The target was a PqqD family protein from Bacteroides.

Target sequence: MKIKQGFILHRIGDDYIIMQDGSSNVDFSKVISLNQTSAMLWQEIENKEFDTDSVTEALTSRYDVDNESARRDAQKFIDSLDREGIIE

Starting antibody Fv, numbered sequentially along each chain: VH: QVQLQQSGPRLVRPSQTLSLTCAISGDSITTDLTLWSWIRQSPSRGLEWLGRTYYNSKWNNDYAVSVKSRITVNPDTSRNQFTLQLNSVTPEDTALYYCARGSVAKMAFEIWGQGTLVTVSS VL: QSALTQPASVSGSPGQSITISCTGTSSNIGLRDFVSWYQQHPDKAPKVLLYEVSKRASGVSSRFSGSKSGNTASLTISGLQAEDQADYHCSSIASGNQMVFGGGTKLTVL

In silico complex, binder last:
């Protein structure tokens, strides 16, 4: 899996959002909010191939979380991006 | 803390231009993806968003369809303020005008100015 | 007419819960999660209560909650207090990055 080109992480104060870069058709209602953990996961995967295993490892390497919980959270993160049409 | 202070004339004659200013303290108008809006309120129409200016790589505007032909919202970075200009006003433009701050992250009007009642009559 | 439909008025007694509805279309409420709610006391500017349907703004009591079902968003106020007597407005994003409001609801606390 890869992130489609043109999706950029922005930090606005304490908030993180993903927005497609300045095309003529930017729709603010399609902006995706991320919490701090999801923003870290985005930074790990935005420039490379990834799968559920690599996202799980990004979580377990940074947080005190068991593998099963990390895998559920990794799958939820991936599913949310897929639902928004960001993954190719 | 962020505060918005409004100023401008309260009486405007028909066919003239309504001009209001919103001064910003506690934040910079150039803060990325921060939305600087004008909203008005009248008994007949309730709250009505008029338009905004915001910085994202360059200055951008969005205007409400109902006023798009008559409205301009401009930033003034040197004074850390933004303005509303509404041309060719009629008595139907009589309203309580607010400036407001929001962000792309929340798409809500988080901070409001104190309001300016503008009457359009001869 | 307002792009979003709210009841003109609602009432409740101290300690009760009330719900204010905000109905739009699939394009401005149903398919989007950008509903916000504002409280406005007489002669005051509106104050944001909720954004993104259900998220409370800083300093807003947990007595205020929000939800959405289909094309209808709801603001629920639990444990009504006299100071909750105010006008309430919903807002959302419409096509073309337009912002739209409901007609407003006057809440009376009896």
């Amino acid at each position: 899996m890869k992130i489609k080109q043109g999706f950029i992480l922005h930090r606005i104060g304490d908030d993180y959002i993903i927005m497609q870069d300045g095309s003529s058709n930017v729709d603010f209602s399609k902006v995706i909010s991320l919490n701090q953990t999801s923003a870290m996961l985005w930074q790990e995967i935005e420039n490379k191939e990834f799968d559920t295993d690599s996202v799980t490892e990004a979580l377990t390497s940074r947080y005190d979380v068991d593998n099963e919980s990390a895998r559920r959270d990794a799958q939820k993160f991936i599913d949310s991006l897929d639902r928004e049409g960001i993954i190719e | 803390q962020v505060q918005l202070q409004q100023s401008g004339p309260r009486l405007v004659r028909p066919s003239q231009t309504l001009s209001l200013t919103c001064a910003i303290s506690g934040d910079s108008i150039t803060t990325d993806l921060t939305l600087w809006s004008w909203i008005r309120q009248s008994p007949s129409r309730g709250l009505e968003w008029l338009g905004r200016t915001y910085y994202n790589s360059k200055w951008n505007n969005d205007y409400a369809v109902s006023v798009k032909s008559r409205i301009t919202v401009n930033p003034d970075t040197s004074r850390n303020q933004f303005t509303l200009q509404l041309n060719s006003v009629t008595p139907e433009d009589t309203a309580l005008y607010y400036c407001a701050r929001g962000s792309v992250a929340k798409m809500a009007f988080e901070i409001w100015g104190q309001g300016t009642l503008v009457t359009v009559s001869s | 007419q307002s792009a979003l439909t709210q009841p003109a008025s609602v009432s409740g007694s101290p300690g009760q819960s009330i719900t204010i509805s905000c109905t739009g279309t699939s394009s401005n409420i149903g398919l989007r999660d950008f509903v916000s709610w504002y409280q406005q006391h007489p002669d005051k500017a509106p104050k944001v209560l909720l954004y993104e349907v259900s998220k409370r703004a800083s300093g807003v009591s947990s007595r205020f909650s929000g939800s959405k079902s289909g094309n209808t968003a709801s603001l629920t106020i639990s444990g009504l207090q006299a100071e909750d007597q105010a006008d309430y407005h919903c807002s959302s994003i419409a096509s073309g990055n337009q912002m739209v409001f409901g007609g407003g609801t006057k809440l009376t606390v009896l």

All the structures and binding effects described here were predicted by a computational model, and none was measured at the bench.

The first step was light-chain R32N in CDR-L1, where the arginine had hydrogen-bonded to Ser29, in a loop of the target, and packed against it. The mutation was expected to hurt binding badly, so the starting design remained the baseline. The variant could not be placed reliably on the target, which left no new contacts to interpret. Asparagine can form hydrogen bonds too, but it is much shorter than arginine and may have lacked the reach and surface to rest against this loop.

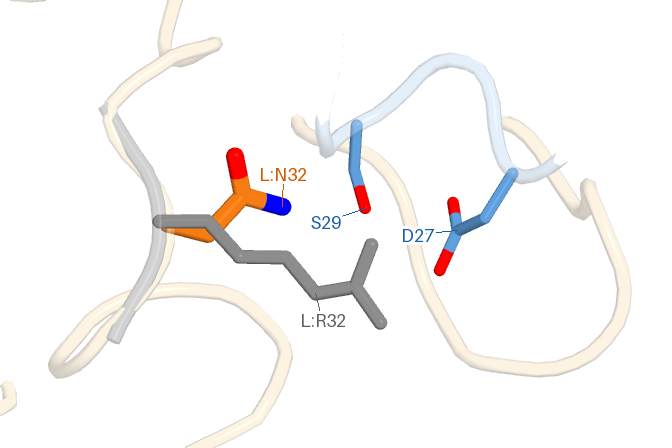
Light-chain R32N is laid onto the earlier design's pose, with the old side chain in gray, the new one in orange, and target Asp27 and Ser29 in blue. The close-ups each come from a single predicted structure, whose polar contacts are dashed; some don't hold up in repeat predictions, and the text doesn't count them.

Next came heavy-chain Y54K in CDR-H2, replacing a tyrosine that lay against target Phe28. This too was expected to hurt a great deal, and it was dropped. No dependable binding pose emerged. A tyrosine ring offers phenylalanine a broad, rigid surface, and a thin, flexible lysine with a charged tip was probably a poor substitute.

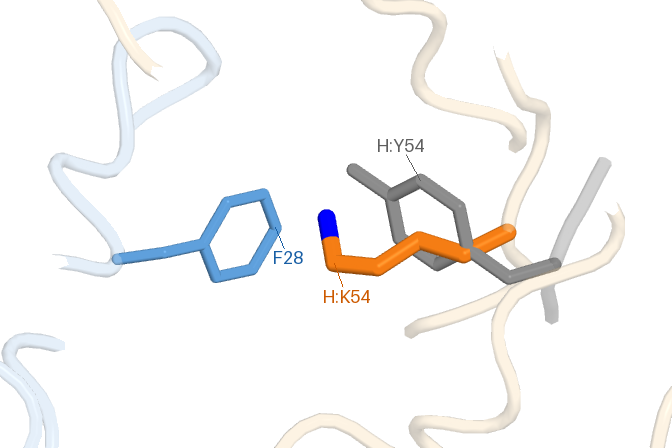
Heavy-chain Y54K is shown with target Phe28.

Heavy-chain Y54R exchanged the same tyrosine, the partner of target Phe28, for arginine. It was expected to hurt relative to the baseline, though less severely than lysine. The pose was again uncertain. Arginine's flat guanidinium group might imitate a ring somewhat better, but together the two results suggested that this position preferred a neutral aromatic to a positive charge.

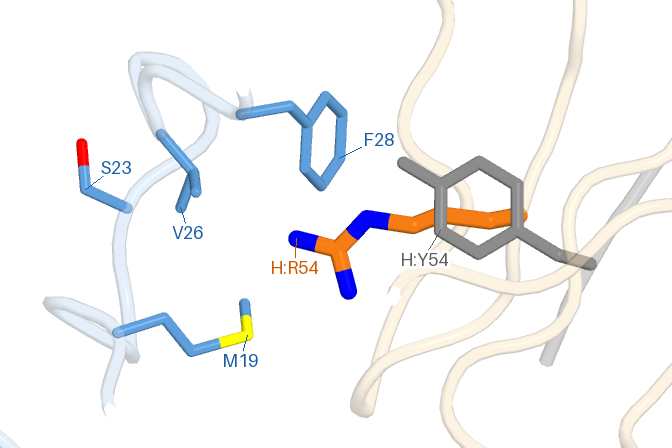
Heavy-chain Y54R appears with target Met19, Ser23, Val26 and Phe28.

In CDR-H1, heavy-chain L33Q changed a leucine that sat against His10, Ile12 and Met19 on the target's strands. Glutamine was expected to hurt binding and was not kept. The model gave no trustworthy arrangement of the complex. One plausible explanation was that a flexible side chain ending in an amide would have to shed water on this largely nonpolar patch while getting little in return.

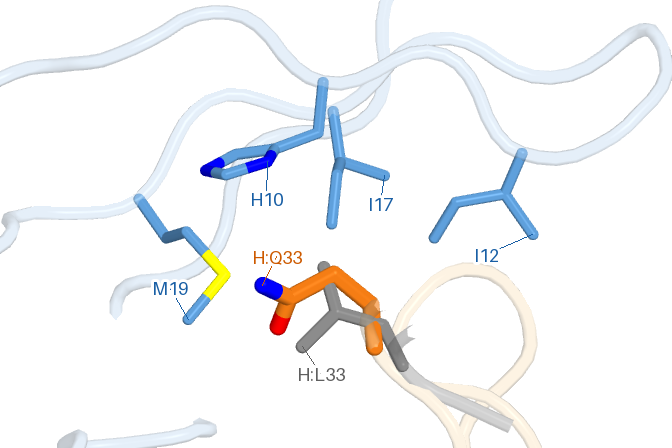
Heavy-chain L33Q is drawn with target His10, Ile12, Ile17 and Met19.

Heavy-chain L33F then put an aromatic ring in place of that leucine, facing the same three target residues. The mutation was expected to make little difference, and the baseline kept leucine. Phenylalanine still touched target His10, Ile12 and Met19. The patch apparently had room for a larger hydrophobic group, but the extra bulk found no additional partner.

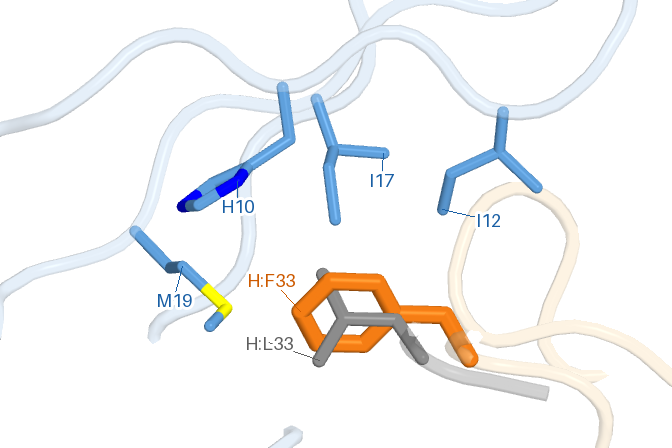
Heavy-chain L33F is shown beside target His10, Ile12, Ile17 and Met19.

With heavy-chain L33T, the leucine covering target His10, Ile12 and Met19 became a small, beta-branched residue. This was expected neither to help nor to hurt, so leucine stayed. Threonine held on to target His10 and Met19 but lost Ile12, and the salt bridge between heavy-chain Lys106 and target Asp15 disappeared. Meanwhile, heavy-chain Asp32 gained a hydrogen bond to target His10, and heavy-chain Asn56 gained a hydrogen bond and packing with target Asp21. Those gains and losses may have cancelled. Although threonine is polar, its methyl group perhaps preserved some of the nonpolar fit that glutamine could not.

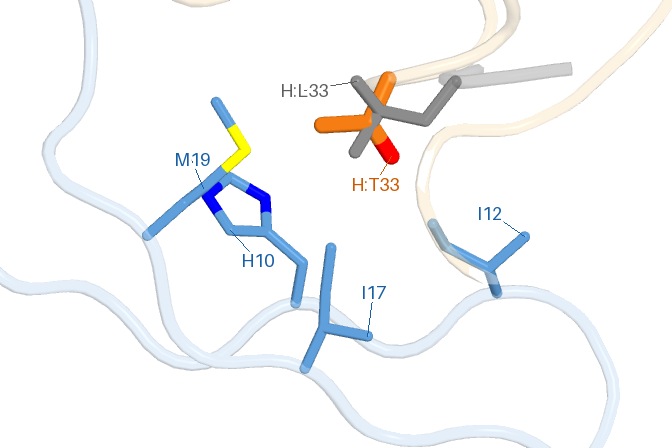
Heavy-chain L33T appears alongside target His10, Ile12, Ile17 and Met19.

Light-chain R32Y revisited the arginine that both hydrogen-bonded to and leaned on target Ser29. Binding was expected to stay about level, and the mutation was not adopted. Tyrosine kept the packing without the hydrogen bond, while light-chain Phe34 and Ile93 lost touch with target Ser29. Elsewhere, heavy-chain Tyr54 and Asn56 came to rest against target Val26, with the tyrosine also hydrogen-bonding to its backbone. Set beside the asparagine result, this suggested that a large side chain at light-chain position 32 mattered more than that particular hydrogen bond.

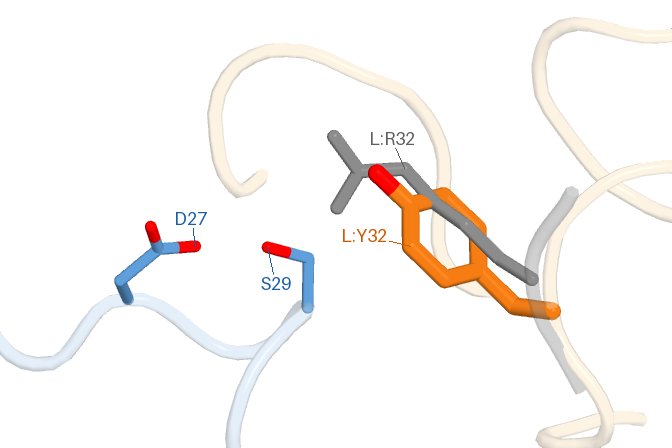
Light-chain R32Y is shown with target Asp27 and Ser29.

The following step, heavy-chain K106R in CDR-H3, altered the lysine that formed a salt bridge with target Asp15. It was expected to help, and this variant became the baseline. Arginine retained the salt bridge and also packed against the aspartate. Its guanidinium carries the same charge over a wider, planar group that pairs well with a carboxylate, which probably made for a closer fit.

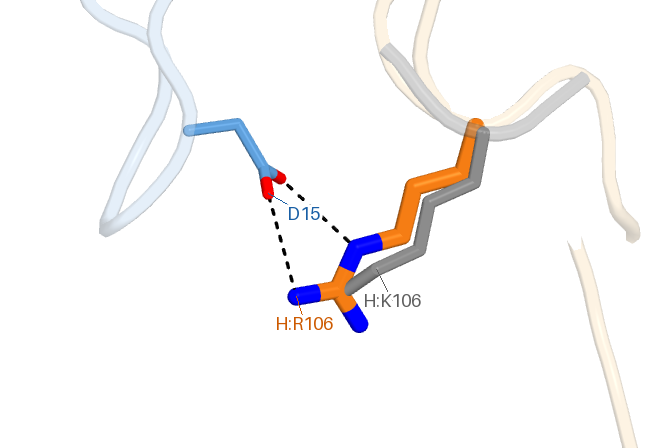
Heavy-chain K106R is drawn with target Asp15.

On that background, light-chain N97K in CDR-L3 replaced an asparagine that hydrogen-bonded to the backbone of target Val26 and Phe28 and also lay against Phe28. The swap was expected to hurt, so asparagine was retained. Lysine kept the bond to the target Val26 backbone but lost both interactions with Phe28. A compact amide can donate and accept hydrogen bonds, whereas lysine's amine only donates, so asparagine was likely the better match for this stretch of backbone.

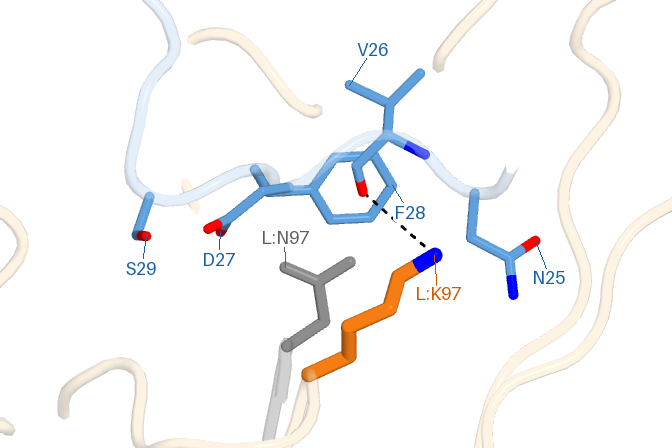
Light-chain N97K appears with target Asn25, Val26, Asp27, Phe28 and Ser29.

Heavy-chain A105S added a hydroxyl to a CDR-H3 alanine tucked against target Ile12 and Asp15. No appreciable change in binding was expected, and the baseline stood. Serine still touched target Asp15 and now hydrogen-bonded to it, but the Ile12 contact was gone. It looked like an even trade of a nonpolar contact for a polar one.

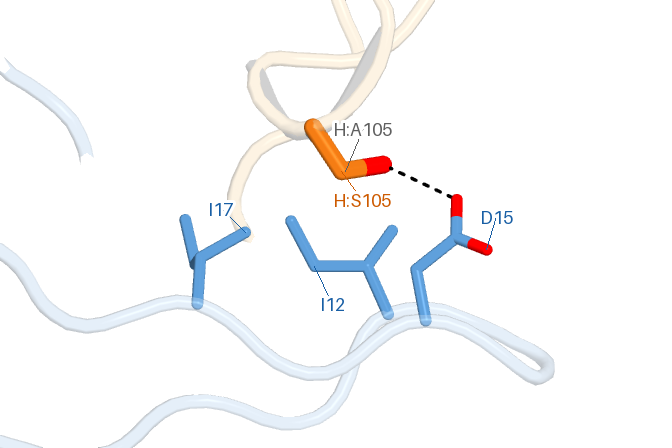
Heavy-chain A105S is shown with target Ile12, Asp15 and Ile17.

Heavy-chain K58E reversed the charge of a CDR-H2 lysine that had no consistent contact with the target. The reversal was expected to help binding, and it joined heavy-chain K106R in the baseline. Glutamate hydrogen-bonded to target Ser24 and packed against it. Its neighbours engaged as well: heavy-chain Tyr54 gained a hydrogen bond to target Asn25, and heavy-chain Asn56 settled against target Ser24 and bonded to its backbone. A carboxylate is a good acceptor for a serine hydroxyl, and that link may have steadied the whole CDR against the target loop.

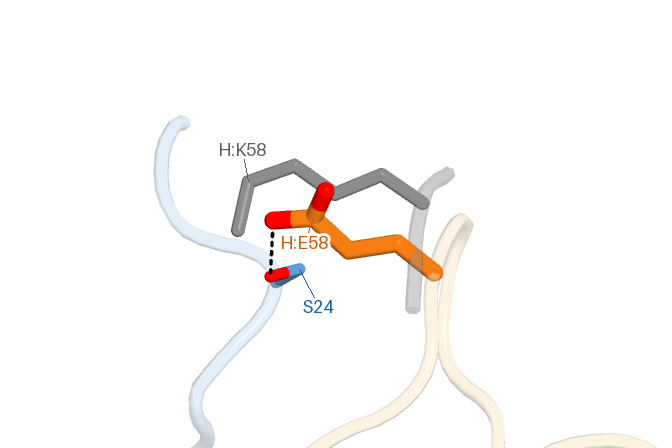
Heavy-chain K58E is drawn with target Ser24.

Back in CDR-H1, heavy-chain L35K replaced a leucine that pressed on target Phe28. This mutation was expected to hurt severely and was discarded. The prediction did not settle on a credible pose. Because target Phe28 had been surrounded by several antibody side chains, the likely problem was a charged amine in a sheltered, mostly hydrophobic pocket.

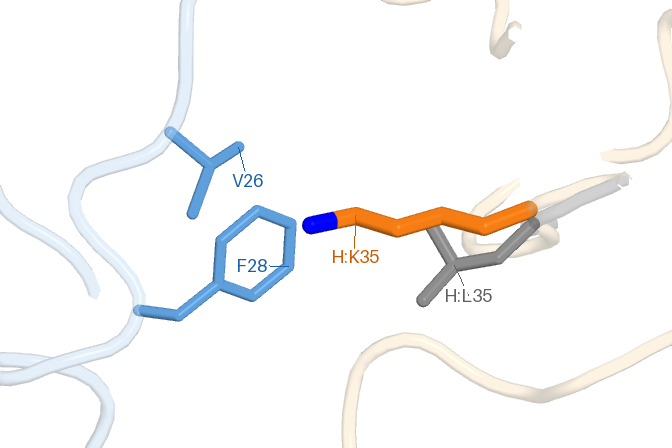
Heavy-chain L35K is laid onto the earlier design's pose, with target Val26 and Phe28.

Light-chain I29V trimmed one carbon from a CDR-L1 isoleucine that made no lasting contact with the target. The smaller residue was expected to help, and it was carried forward with the two heavy-chain mutations. Valine made no regular target contact either, but light-chain Leu31 now touched target Ser29, and light-chain Phe34 touched target Val31. The mutated residue's own contacts therefore did not explain the result. A small change in the CDR's internal packing may have repositioned its neighbours.

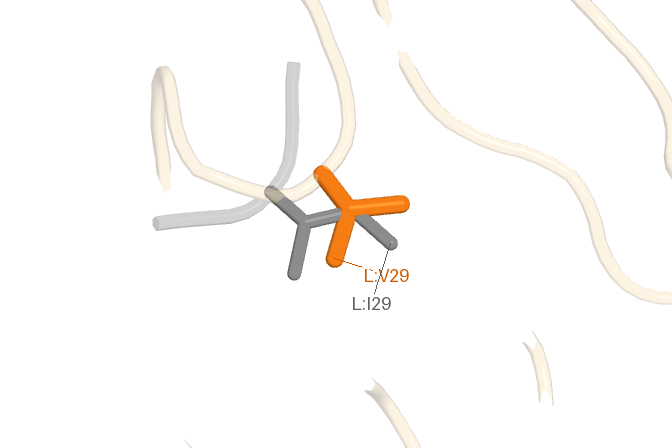
Light-chain I29V is shown with no target residue near enough to draw.

Light-chain F34R then changed the CDR-L1 phenylalanine resting on target Val31. It was expected to leave binding much as it was, and phenylalanine stayed in the baseline. Arginine gave up the packing and instead hydrogen-bonded to the backbone of target Val31. This site seemed able to use either kind of interaction, perhaps because it was open enough to keep a charge solvated.

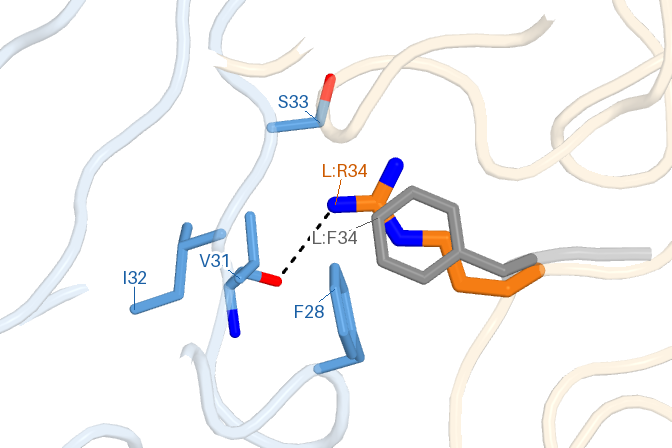
Light-chain F34R appears with target Phe28, Val31, Ile32 and Ser33.

Heavy-chain S57Q lengthened a CDR-H2 serine that only grazed target Ser24. The expected effect was about neutral, so the baseline did not change. Glutamine packed against target Ser24 and reached the backbone of target Gly22 with a hydrogen bond. The added contacts did not account for the flat outcome, although the cost of ordering and desolvating a longer side chain could have offset them.

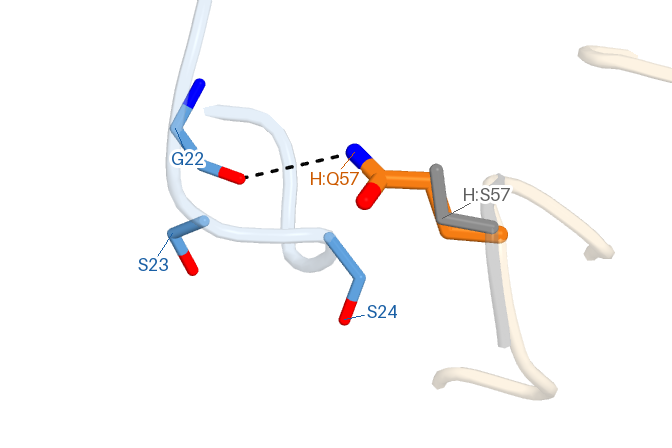
Heavy-chain S57Q is shown with target Gly22, Ser23 and Ser24.

The best design overall combined heavy-chain K106R, heavy-chain K58E and light-chain I29V. Together, these mutations were expected to help binding greatly compared with the start.

Its sequence: VH: QVQLQQSGPRLVRPSQTLSLTCAISGDSITTDLTLWSWIRQSPSRGLEWLGRTYYNSEWNNDYAVSVKSRITVNPDTSRNQFTLQLNSVTPEDTALYYCARGSVARMAFEIWGQGTLVTVSS VL: QSALTQPASVSGSPGQSITISCTGTSSNVGLRDFVSWYQQHPDKAPKVLLYEVSKRASGVSSRFSGSKSGNTASLTISGLQAEDQADYHCSSIASGNQMVFGGGTKLTVL

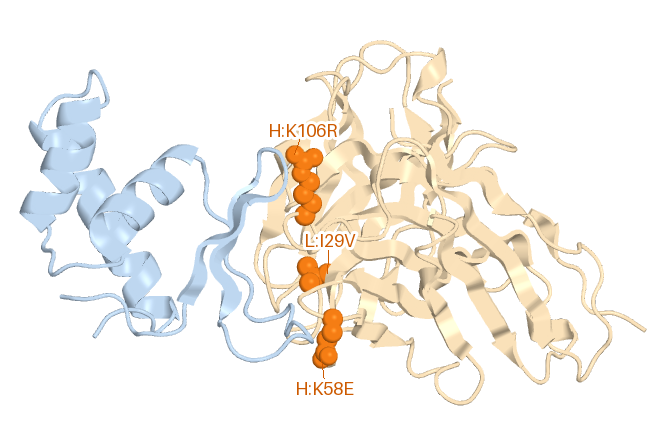
The whole final complex is shown with the target in pale blue, the binder in pale orange, and the side chains that differ from the start as orange spheres.

For this target, the predictions favored a largely hydrophobic pocket around its Phe28, formed by heavy-chain Leu35, Arg52, Tyr54, Val104 and Met107 and light-chain Asn97. Of the residues tried, heavy-chain position 35 did best with leucine and position 54 with an aromatic ring. Against the target's strands, heavy-chain position 33 accepted leucine, phenylalanine or threonine, position 105 accepted alanine or serine, and position 106 preferred arginine as the partner for target Asp15.

Along the target loop, the predictions favored well-placed hydrogen bonding groups: heavy-chain Glu58 for target Ser24, supported by heavy-chain Asn56 and Asn60, and light-chain Asn97 for the backbone of target Val26 and Phe28. Light-chain position 32 did best with a large side chain beside target Ser29, and in the best design its arginine also formed a salt bridge with target Glu84. Valine was preferred at light-chain position 29, probably for indirect reasons.

The changes the predictions argued against were a positive charge at heavy-chain position 35 or 54, glutamine at heavy-chain position 33, a short amide at light-chain position 32, and lysine at light-chain position 97. An extra hydrogen bond was not by itself a sign of better predicted binding, particularly when it came at the expense of existing packing.